# Editing a nanobody against 6-carboxy-5,6,7,8-tetrahydropterin synthase

The surface that this nanobody covered on 6-carboxy-5,6,7,8-tetrahydropterin synthase comprised a short stretch of strand with neighbouring loops and helices, mixing hydrophobic side chains with polar and charged ones. All structures and binding outcomes described here were computed, and none was measured.

Target sequence: MITVTVKHHMSAGHRILGLDGPGSKCANLHGHTFGIEWTFRTDSTDVGAIEFAAVKATLRGWIDEHMDHGYLVDIGDVVLRDFLVAQDLKCFMVSGPPTTERIAATIAHATGRLVAANLIRVTVTEGPHNAATWEAEQ

Starting nanobody: EVQLVESGGGLVQPGGSLTLSCAASGFTLGYYFSAWYRQAPGKKRELVAGVFWDGVTTYMDSVKGRFTISRDNAKNSVYLQMNSLRAEDTAVYYCAAGDMTRIGGLYWGQGTLVTVSS

Computed backbone of the complex, before any changes:
């Protein structure tokens, strides 16, 4: 099995409501540079591998257009969501708390719509110490 | 070309029910966020109900327990079942779908009028 890796990053704000203890700080609206790594399976090193330059451009372009320099917002966070929408500020709604895990799953799902390549993994890094990985089911 | 076509709007008495339908073409709803928004005269457009690609739903507080959003992927359609209608539910209802979360990032239907009046 041969894998090909595409990397990118984004600067995005988020907040996570309802946490207690040390995680309660995440209820403040704050930002990170999120690292993003896509892993694809390929069965060839030939001309098909060259097509990953186009895959890379598509995925980076999608991140830059939809998430970078915006807010990742829980659809259920009505106060923040409605404020961002009313001010026409850049935001991307997700189906629950915008944890690193949910961001990884969201990016993985979007990737399946954007490219035909065989995506097996997405890793999202939140600052220097935290990461979450989505993996395709076997 | 993407099209979202709403139907099912009309005049209904308070306490009544309506089902709104939205059929999509050029766009596979099951891959995206699909939603119903509404806008009353002089008011901001507001999210009424939504369903994500993973099946998670959301509702504005004032409609919880009365409205139900559903999606039929085989028909590429999204529905809003509205029960126990109230005068304040009077609005133009818009079907919307897409990746983006701000109003400029969604595809929109033309709207269907719902009037709740005695």
């Amino acid at each position: 099995m041969i894998t090909v890796t595409v990397k990118h990053h984004m600067s995005a704000g988020h907040r996570i409501l309802g946490l207690d203890g040390p995680g309660s700080k995440c209820a403040n609206l704050h930002g990170h540079t999120f690292g993003i790594e896509w892993t694809f399976r390929t069965d060839s090193t030939d001309v098909g591998a060259i097509e990953f330059a186009a895959v890379k451009a598509t995925l980076r372009g999608w991140i830059d257009e939809h998430m970078d320099h915006g807010y990742l917002v829980d659809i259920g966070d009505v106060v923040l969501r409605d404020f961002l929408v009313a001010q026409d500020l850049k935001c991307f709604m997700v189906s629950g708390p915008p944890t690193t895990e949910r961001i990884a799953a969201t990016i993985a799902h979007a990737t399946g719509r954007l490219v035909a390549a065989n995506l097996i993994r997405v890793t999202v890094t939140e600052g220097p110490h935290n990461a979450a990985t989505w993996e395709a089911e076997q | 070309e993407v099209q979202l076509v709403e139907s099912g709007g009309g005049l209904v008495q308070p306490g009544g029910s309506l089902t709104l339908s939205c059929a999509a073409s050029g766009f596979t709803l099951g891959y995206y966020f699909s939603a119903w928004y509404r806008q009353a005269p002089g008011k901001k457009r507001e999210l009424v109900a939504g369903v994500f690609w993973d099946g998670v739903t959301t509702y504005m507080d004032s409609v919880k327990g009365r409205f139900t959003i559903s999606r039929d992927n085989a028909k590429n359609s999204v529905y809003l079942q509205m029960n126990s209608l109230r005068a304040e539910d009077t609005a133009v209802y818009y079907c919307a779908a897409g990746d983006m979360t701000r109003i400029g990032g969604l595809y929109w239907g033309q709207g269907t009028l719902v009037t709740v009046s005695s």

In the starting model, the binder's CDR1 lay against the target's Ile75 and its helical residues His109 and Arg113. CDR2 covered target Ile75, His109 and the stretch from Met93 to Ser95, while CDR3 reached target Val85, Lys90, Phe92 and Arg113. Each design was made from the current lead, initially this nanobody, and compared with it.

## 1. D54L

The CDR2 edit D54L was predicted to destabilize the complex severely. Binder Asp54 had hydrogen-bonded to Ser95 in a target loop, whereas the leucine design could not be placed reliably. A leucine side chain cannot form that bond, which may explain the loss.

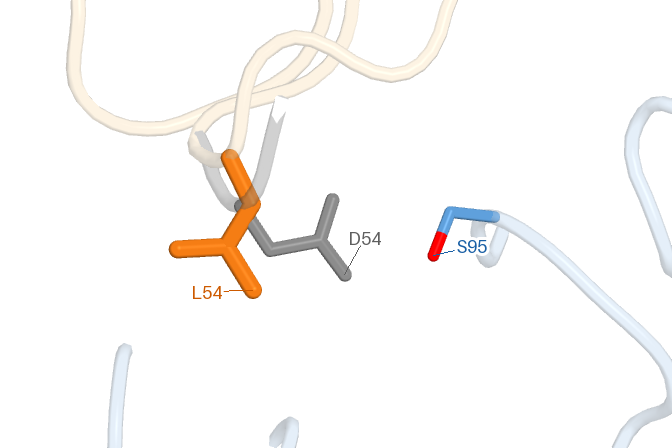
D54L beside target Ser95, with the old side chain in gray, the new one in orange and the target in blue. Here and below, any dashes link polar atoms that lie close in one sampled model; the text follows the consensus of the predictions, so the two can differ.

## 2. W53S

With W53S, also in CDR2, the modelled interface deteriorated. Binder Trp53 had rested against target His109, which the small serine only grazed. Hydrogen bonds from the binder's Tyr31 backbone to target His109 and from binder Asp54 to target Ser95 also disappeared, suggesting that the large ring supported neighbouring contacts.

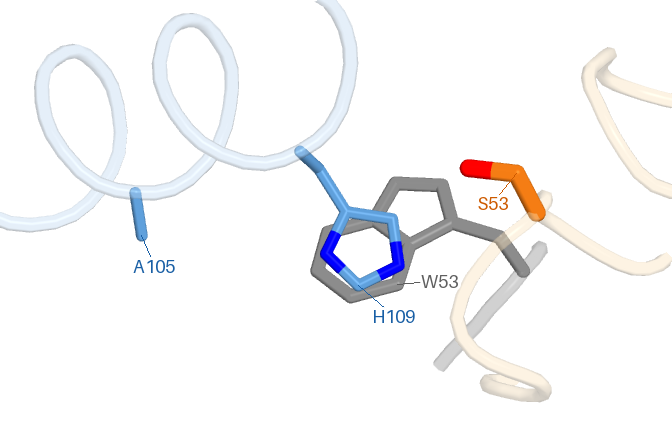
W53S with target Ala105 and His109.

## 3. W53R

W53R had a strongly negative predicted effect. The tryptophan's contact with target His109 gave way to a model with no dependable binding orientation. Arginine is long, but its charged, flexible side chain was probably a poor substitute for a broad aromatic face.

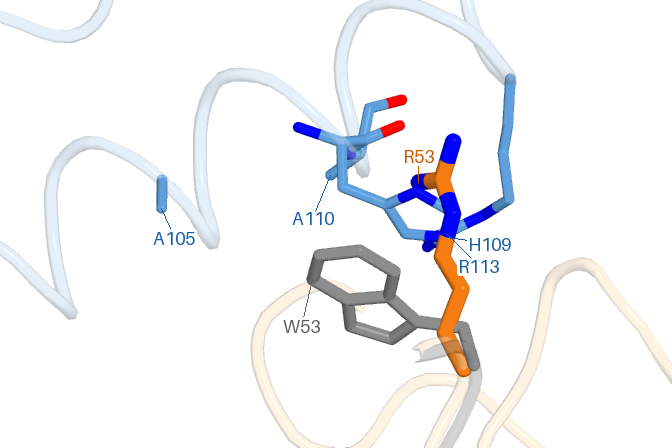
W53R laid onto the earlier design's pose, near target Ala105, His109, Ala110 and Arg113.

## 4. Y31F

The CDR1 edit Y31F left predicted binding essentially unchanged and was not kept. Like tyrosine, phenylalanine lay against target Arg113 and bonded through its backbone to target His109, but the backbone bond to Arg113 was lost.

The binder also shifted. Its Tyr32 moved from target Arg113 to Phe92 and the Met93 backbone, its Asp99 lost a salt bridge to Arg113, and its Thr101 left Phe92. Gains and losses apparently cancelled.

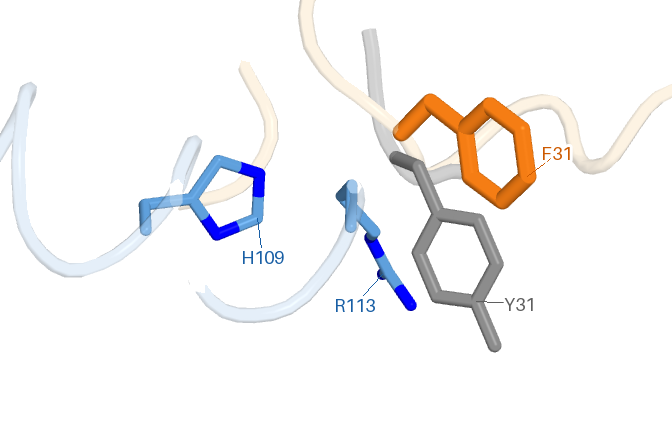
Y31F with target His109 and Arg113.

## 5. F52W

F52W, in CDR2, was far inferior by the score. Binder Phe52 had nestled among target Ile75, Met93, Val94 and Ser95, but with tryptophan no convincing complex emerged. The larger ring system may have exceeded the space available.

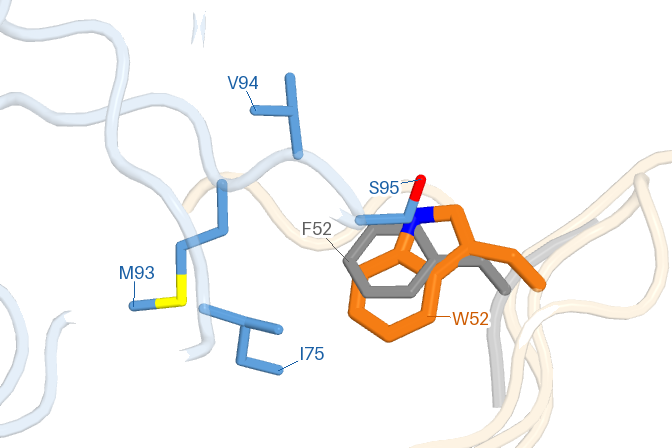
F52W with target Ile75, Met93, Val94 and Ser95.

## 6. F52W+V56L

The CDR2 pair F52W+V56L was predicted to diminish binding sharply. Binder Val56 had touched target Ser95, beside Phe52, and enlarging both residues left the binder's placement uncertain. Leucine did not rescue the tryptophan edit, though its own effect remained unknown.

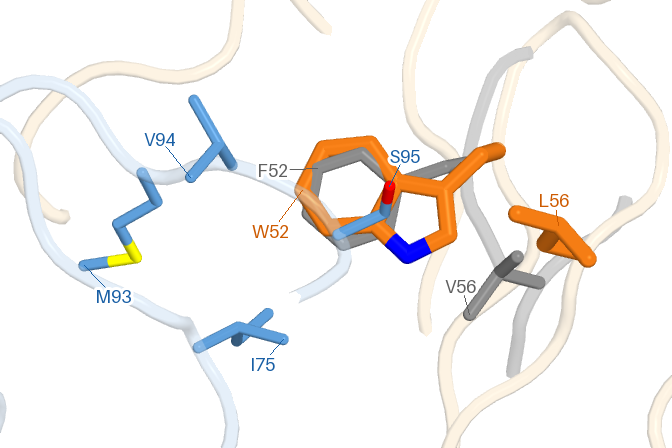
F52W+V56L near target Ile75, Met93, Val94 and Ser95.

## 7. W53L

After W53L, the modelled interface deteriorated greatly. No reliable arrangement replaced the one in which binder Trp53 met target His109. Hydrophobicity alone therefore seemed insufficient, although the contacts did not explain why leucine and arginine fared worse than serine.

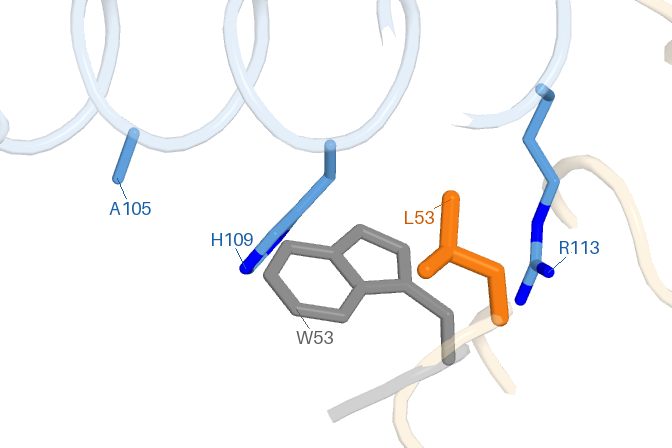
W53L with target Ala105, His109 and Arg113.

## 8. F52M

F52M was predicted to stabilize the complex, and this design became the current lead. Methionine retained phenylalanine's contacts with target Ile75, Met93, Val94 and Ser95. Binder Thr58 now lay against target Arg81 and hydrogen-bonded to it and to the Ile75 backbone, while binder Leu47 and Thr101 lost their packing against target Ile75 and Phe92, respectively. A slimmer, flexible hydrophobic side chain plausibly let CDR2 settle more favorably.

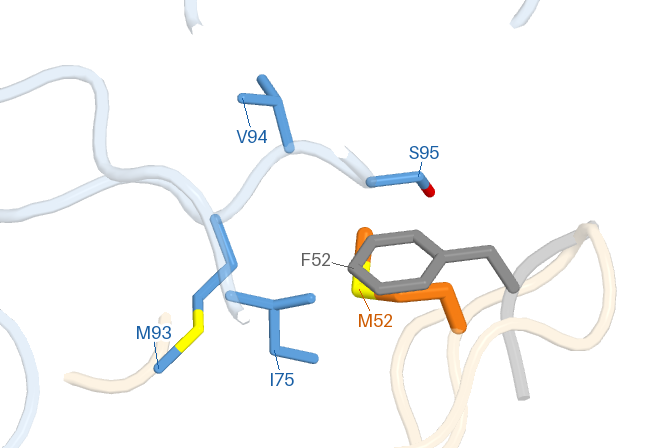
F52M among target Ile75, Met93, Val94 and Ser95.

## 9. Y31F

Repeated on the Met52 lead, Y31F had a neutral predicted effect and was not retained. Phenylalanine preserved the packing and backbone hydrogen bond with target Arg113 but lost the backbone bond to target His109. In both backgrounds, the tyrosine hydroxyl appeared dispensable.

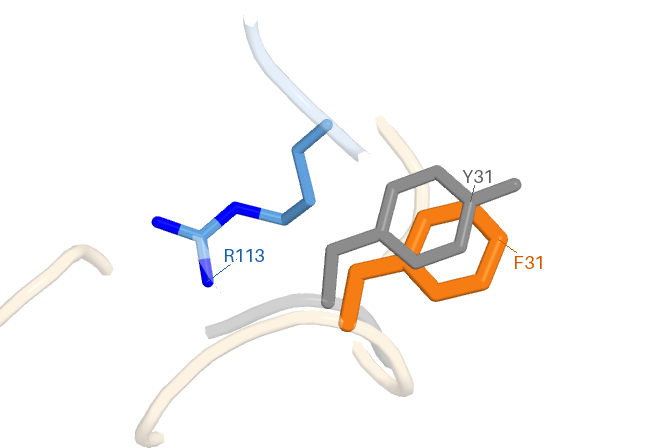
Y31F beside target Arg113.

## 10. Y32N

The CDR1 edit Y32N was inferior by the score. Binder Tyr32 had leaned on target Arg113, whereas the shorter asparagine found no lasting partner. The binder shifted, its Tyr31 losing the bond to target His109 and its Thr58 losing the bond to target Ile75 and packing against Arg81. The ring may have helped hold the binder's orientation.

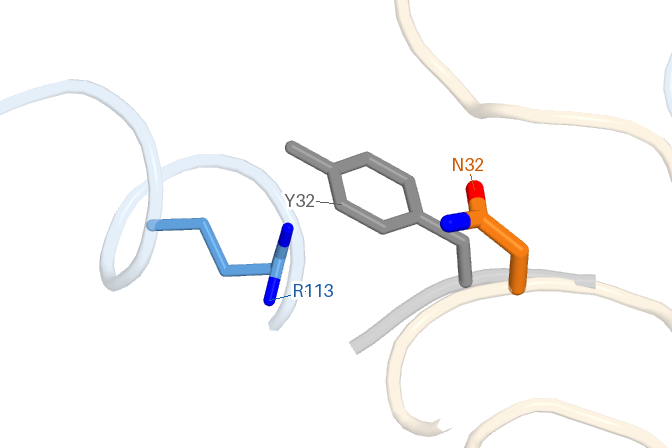
Y32N near target Arg113.

## 11. M100S

In CDR3, M100S was predicted to boost binding, and it joined F52M in the current lead. Binder Met100 had lain against target His66 and Lys90, while serine merely brushed target Phe92. Binder Leu47 replaced Met52 against target Met93, and binder Asp99 and Arg102 lost contact with target Phe92 and Leu89, respectively. These changes did not readily explain the gain, though a small residue may have eased the loop's fit.

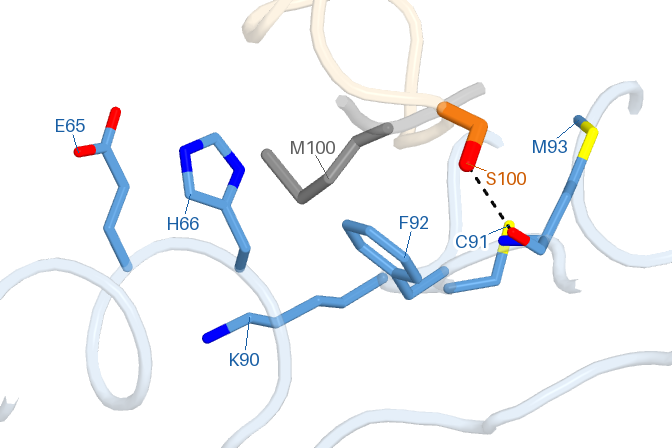
M100S with target His66, Lys90, Phe92 and nearby residues.

## 12. T101L

The predicted effect of the CDR3 edit T101L was negative. Binder Thr101 had only skimmed target Cys91 and Phe92, whereas leucine pressed against target Ile75, Arg81, Val85, Cys91 and Met93. Other contacts formed too, but binder Leu47 and Thr58 lost their packing against target Met93 and Arg81, respectively. Leucine may have competed for that surface, illustrating that added contact need not improve a design.

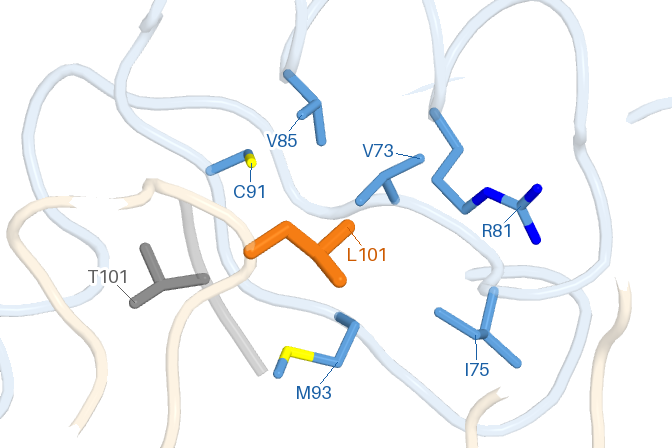
T101L with the old binder laid onto the new pose, near target Ile75, Arg81, Val85, Cys91 and Met93.

## 13. Y32E

Y32E was predicted to destabilize the complex greatly. In the current lead, binder Tyr32 touched target Arg113 only lightly. Glutamate lay against target Phe92 instead, and binder Met52 replaced Leu47 at target Met93. Losing the ring probably hurt, as with asparagine, and placing a charge against a hydrophobic residue may have added to the cost.

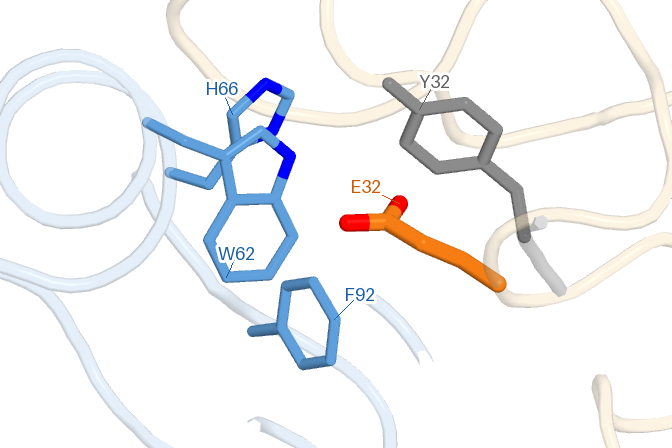
Y32E with the old binder laid onto the new pose, near target Trp62, His66 and Phe92.

## 14. M52F

The reversion M52F proved far inferior by the score. Phenylalanine kept methionine's contacts with target Ile75 and Val94 and added Ser95, but the binder shifted and its Thr58 lost the hydrogen bonds to target Arg81 and the Ile75 backbone. This mirrored design 8, supporting the inference that methionine helped by permitting those bonds.

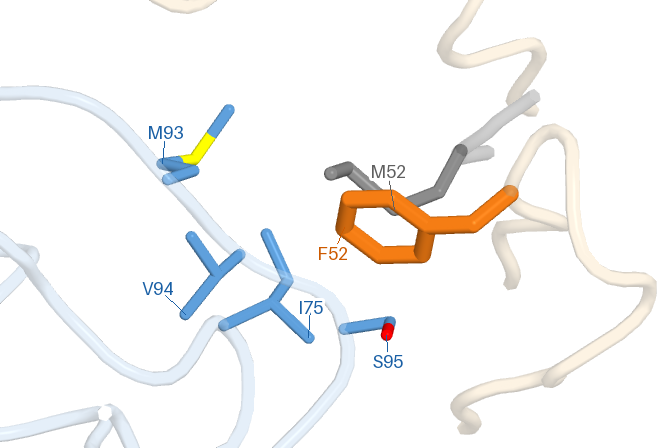
M52F with target Ile75, Met93, Val94 and Ser95.

## 15. D54P

D54P was predicted to diminish binding drastically. Binder Asp54 had bonded to target Ser95, and the proline design yielded no trustworthy placement. Like leucine, proline lacks a polar side chain, and it may also have distorted CDR2.

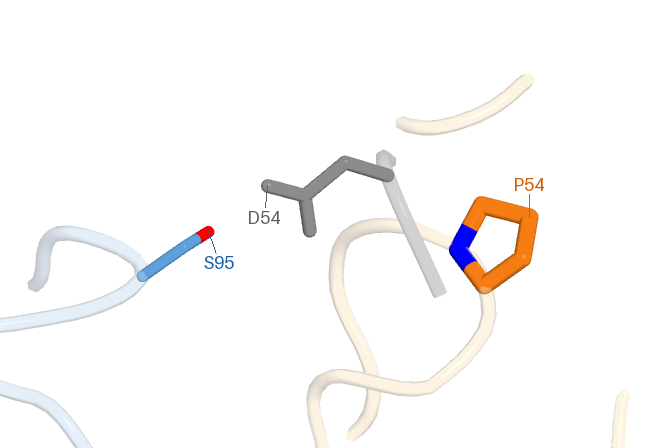
D54P laid onto the earlier design's pose, beside target Ser95.

## 16. T58S+D99E

With T58S+D99E, in CDR2 and CDR3, the modelled interface improved, and both edits were kept. Binder Ser58 preserved threonine's hydrogen bonds to target Arg81 and the Ile75 backbone, and still lay against Ile75, though no longer against Arg81. Binder Glu99 kept the salt bridge to target Arg113 while also touching target His66 and Trp62, with a hydrogen bond to the latter.

Binder Arg102 and Ile103 gained contacts with target Asp88 and Val85, respectively, while binder Leu47 left target Met93. Glutamate's longer reach offered a plausible explanation, but neither edit was tested alone, so the credit could not be divided.

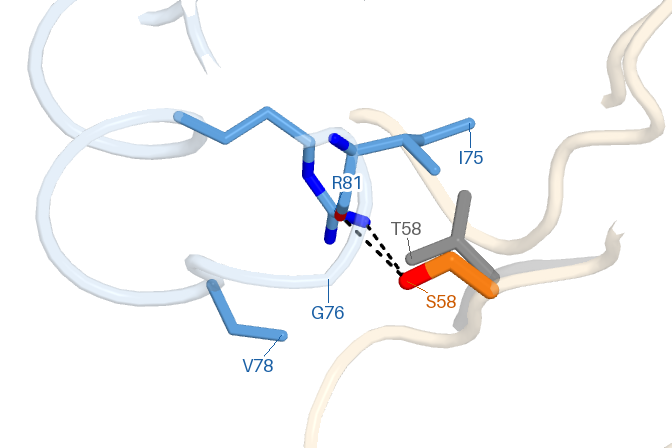
T58S with target Ile75, Gly76, Val78 and Arg81.

## The final design

The best design carried F52M+T58S+D99E+M100S. It was far superior to the starting nanobody by the score, and its interface was predicted with confidence. In this model, binder Ser100 hydrogen-bonded to the target's Met93 backbone through both its side chain and its backbone, and binder Thr101 bonded to the target's Cys91 backbone.

Final sequence: EVQLVESGGGLVQPGGSLTLSCAASGFTLGYYFSAWYRQAPGKKRELVAGVMWDGVTSYMDSVKGRFTISRDNAKNSVYLQMNSLRAEDTAVYYCAAGESTRIGGLYWGQGTLVTVSS

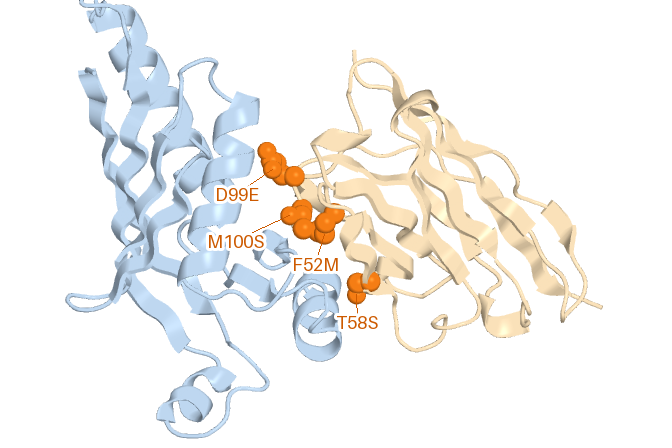
The whole final complex, with the target in pale blue, the binder in pale orange and the side chains that differ from the start as orange spheres.

## What this target wants from a binder

In the binder's CDR2, the predictions favored a flexible, hydrophobic Met52 against target Ile75 and Val94, a broad aromatic Trp53 against target His109, and a hydrogen-bonding Asp54 at target Ser95. A small hydroxyl side chain at binder position 58 suited target Arg81 and the Ile75 backbone.

In CDR3, they favored an acidic residue at position 99 facing target Arg113, with small polar residues at 100 and 101 along the target's strand. In CDR1, they favored tyrosine at 32 and tolerated either tyrosine or phenylalanine at 31.

The predictions disfavored aromatic bulk at binder position 52, leucine at 101, and every replacement tried for the binder's Tyr32, Trp53 and Asp54.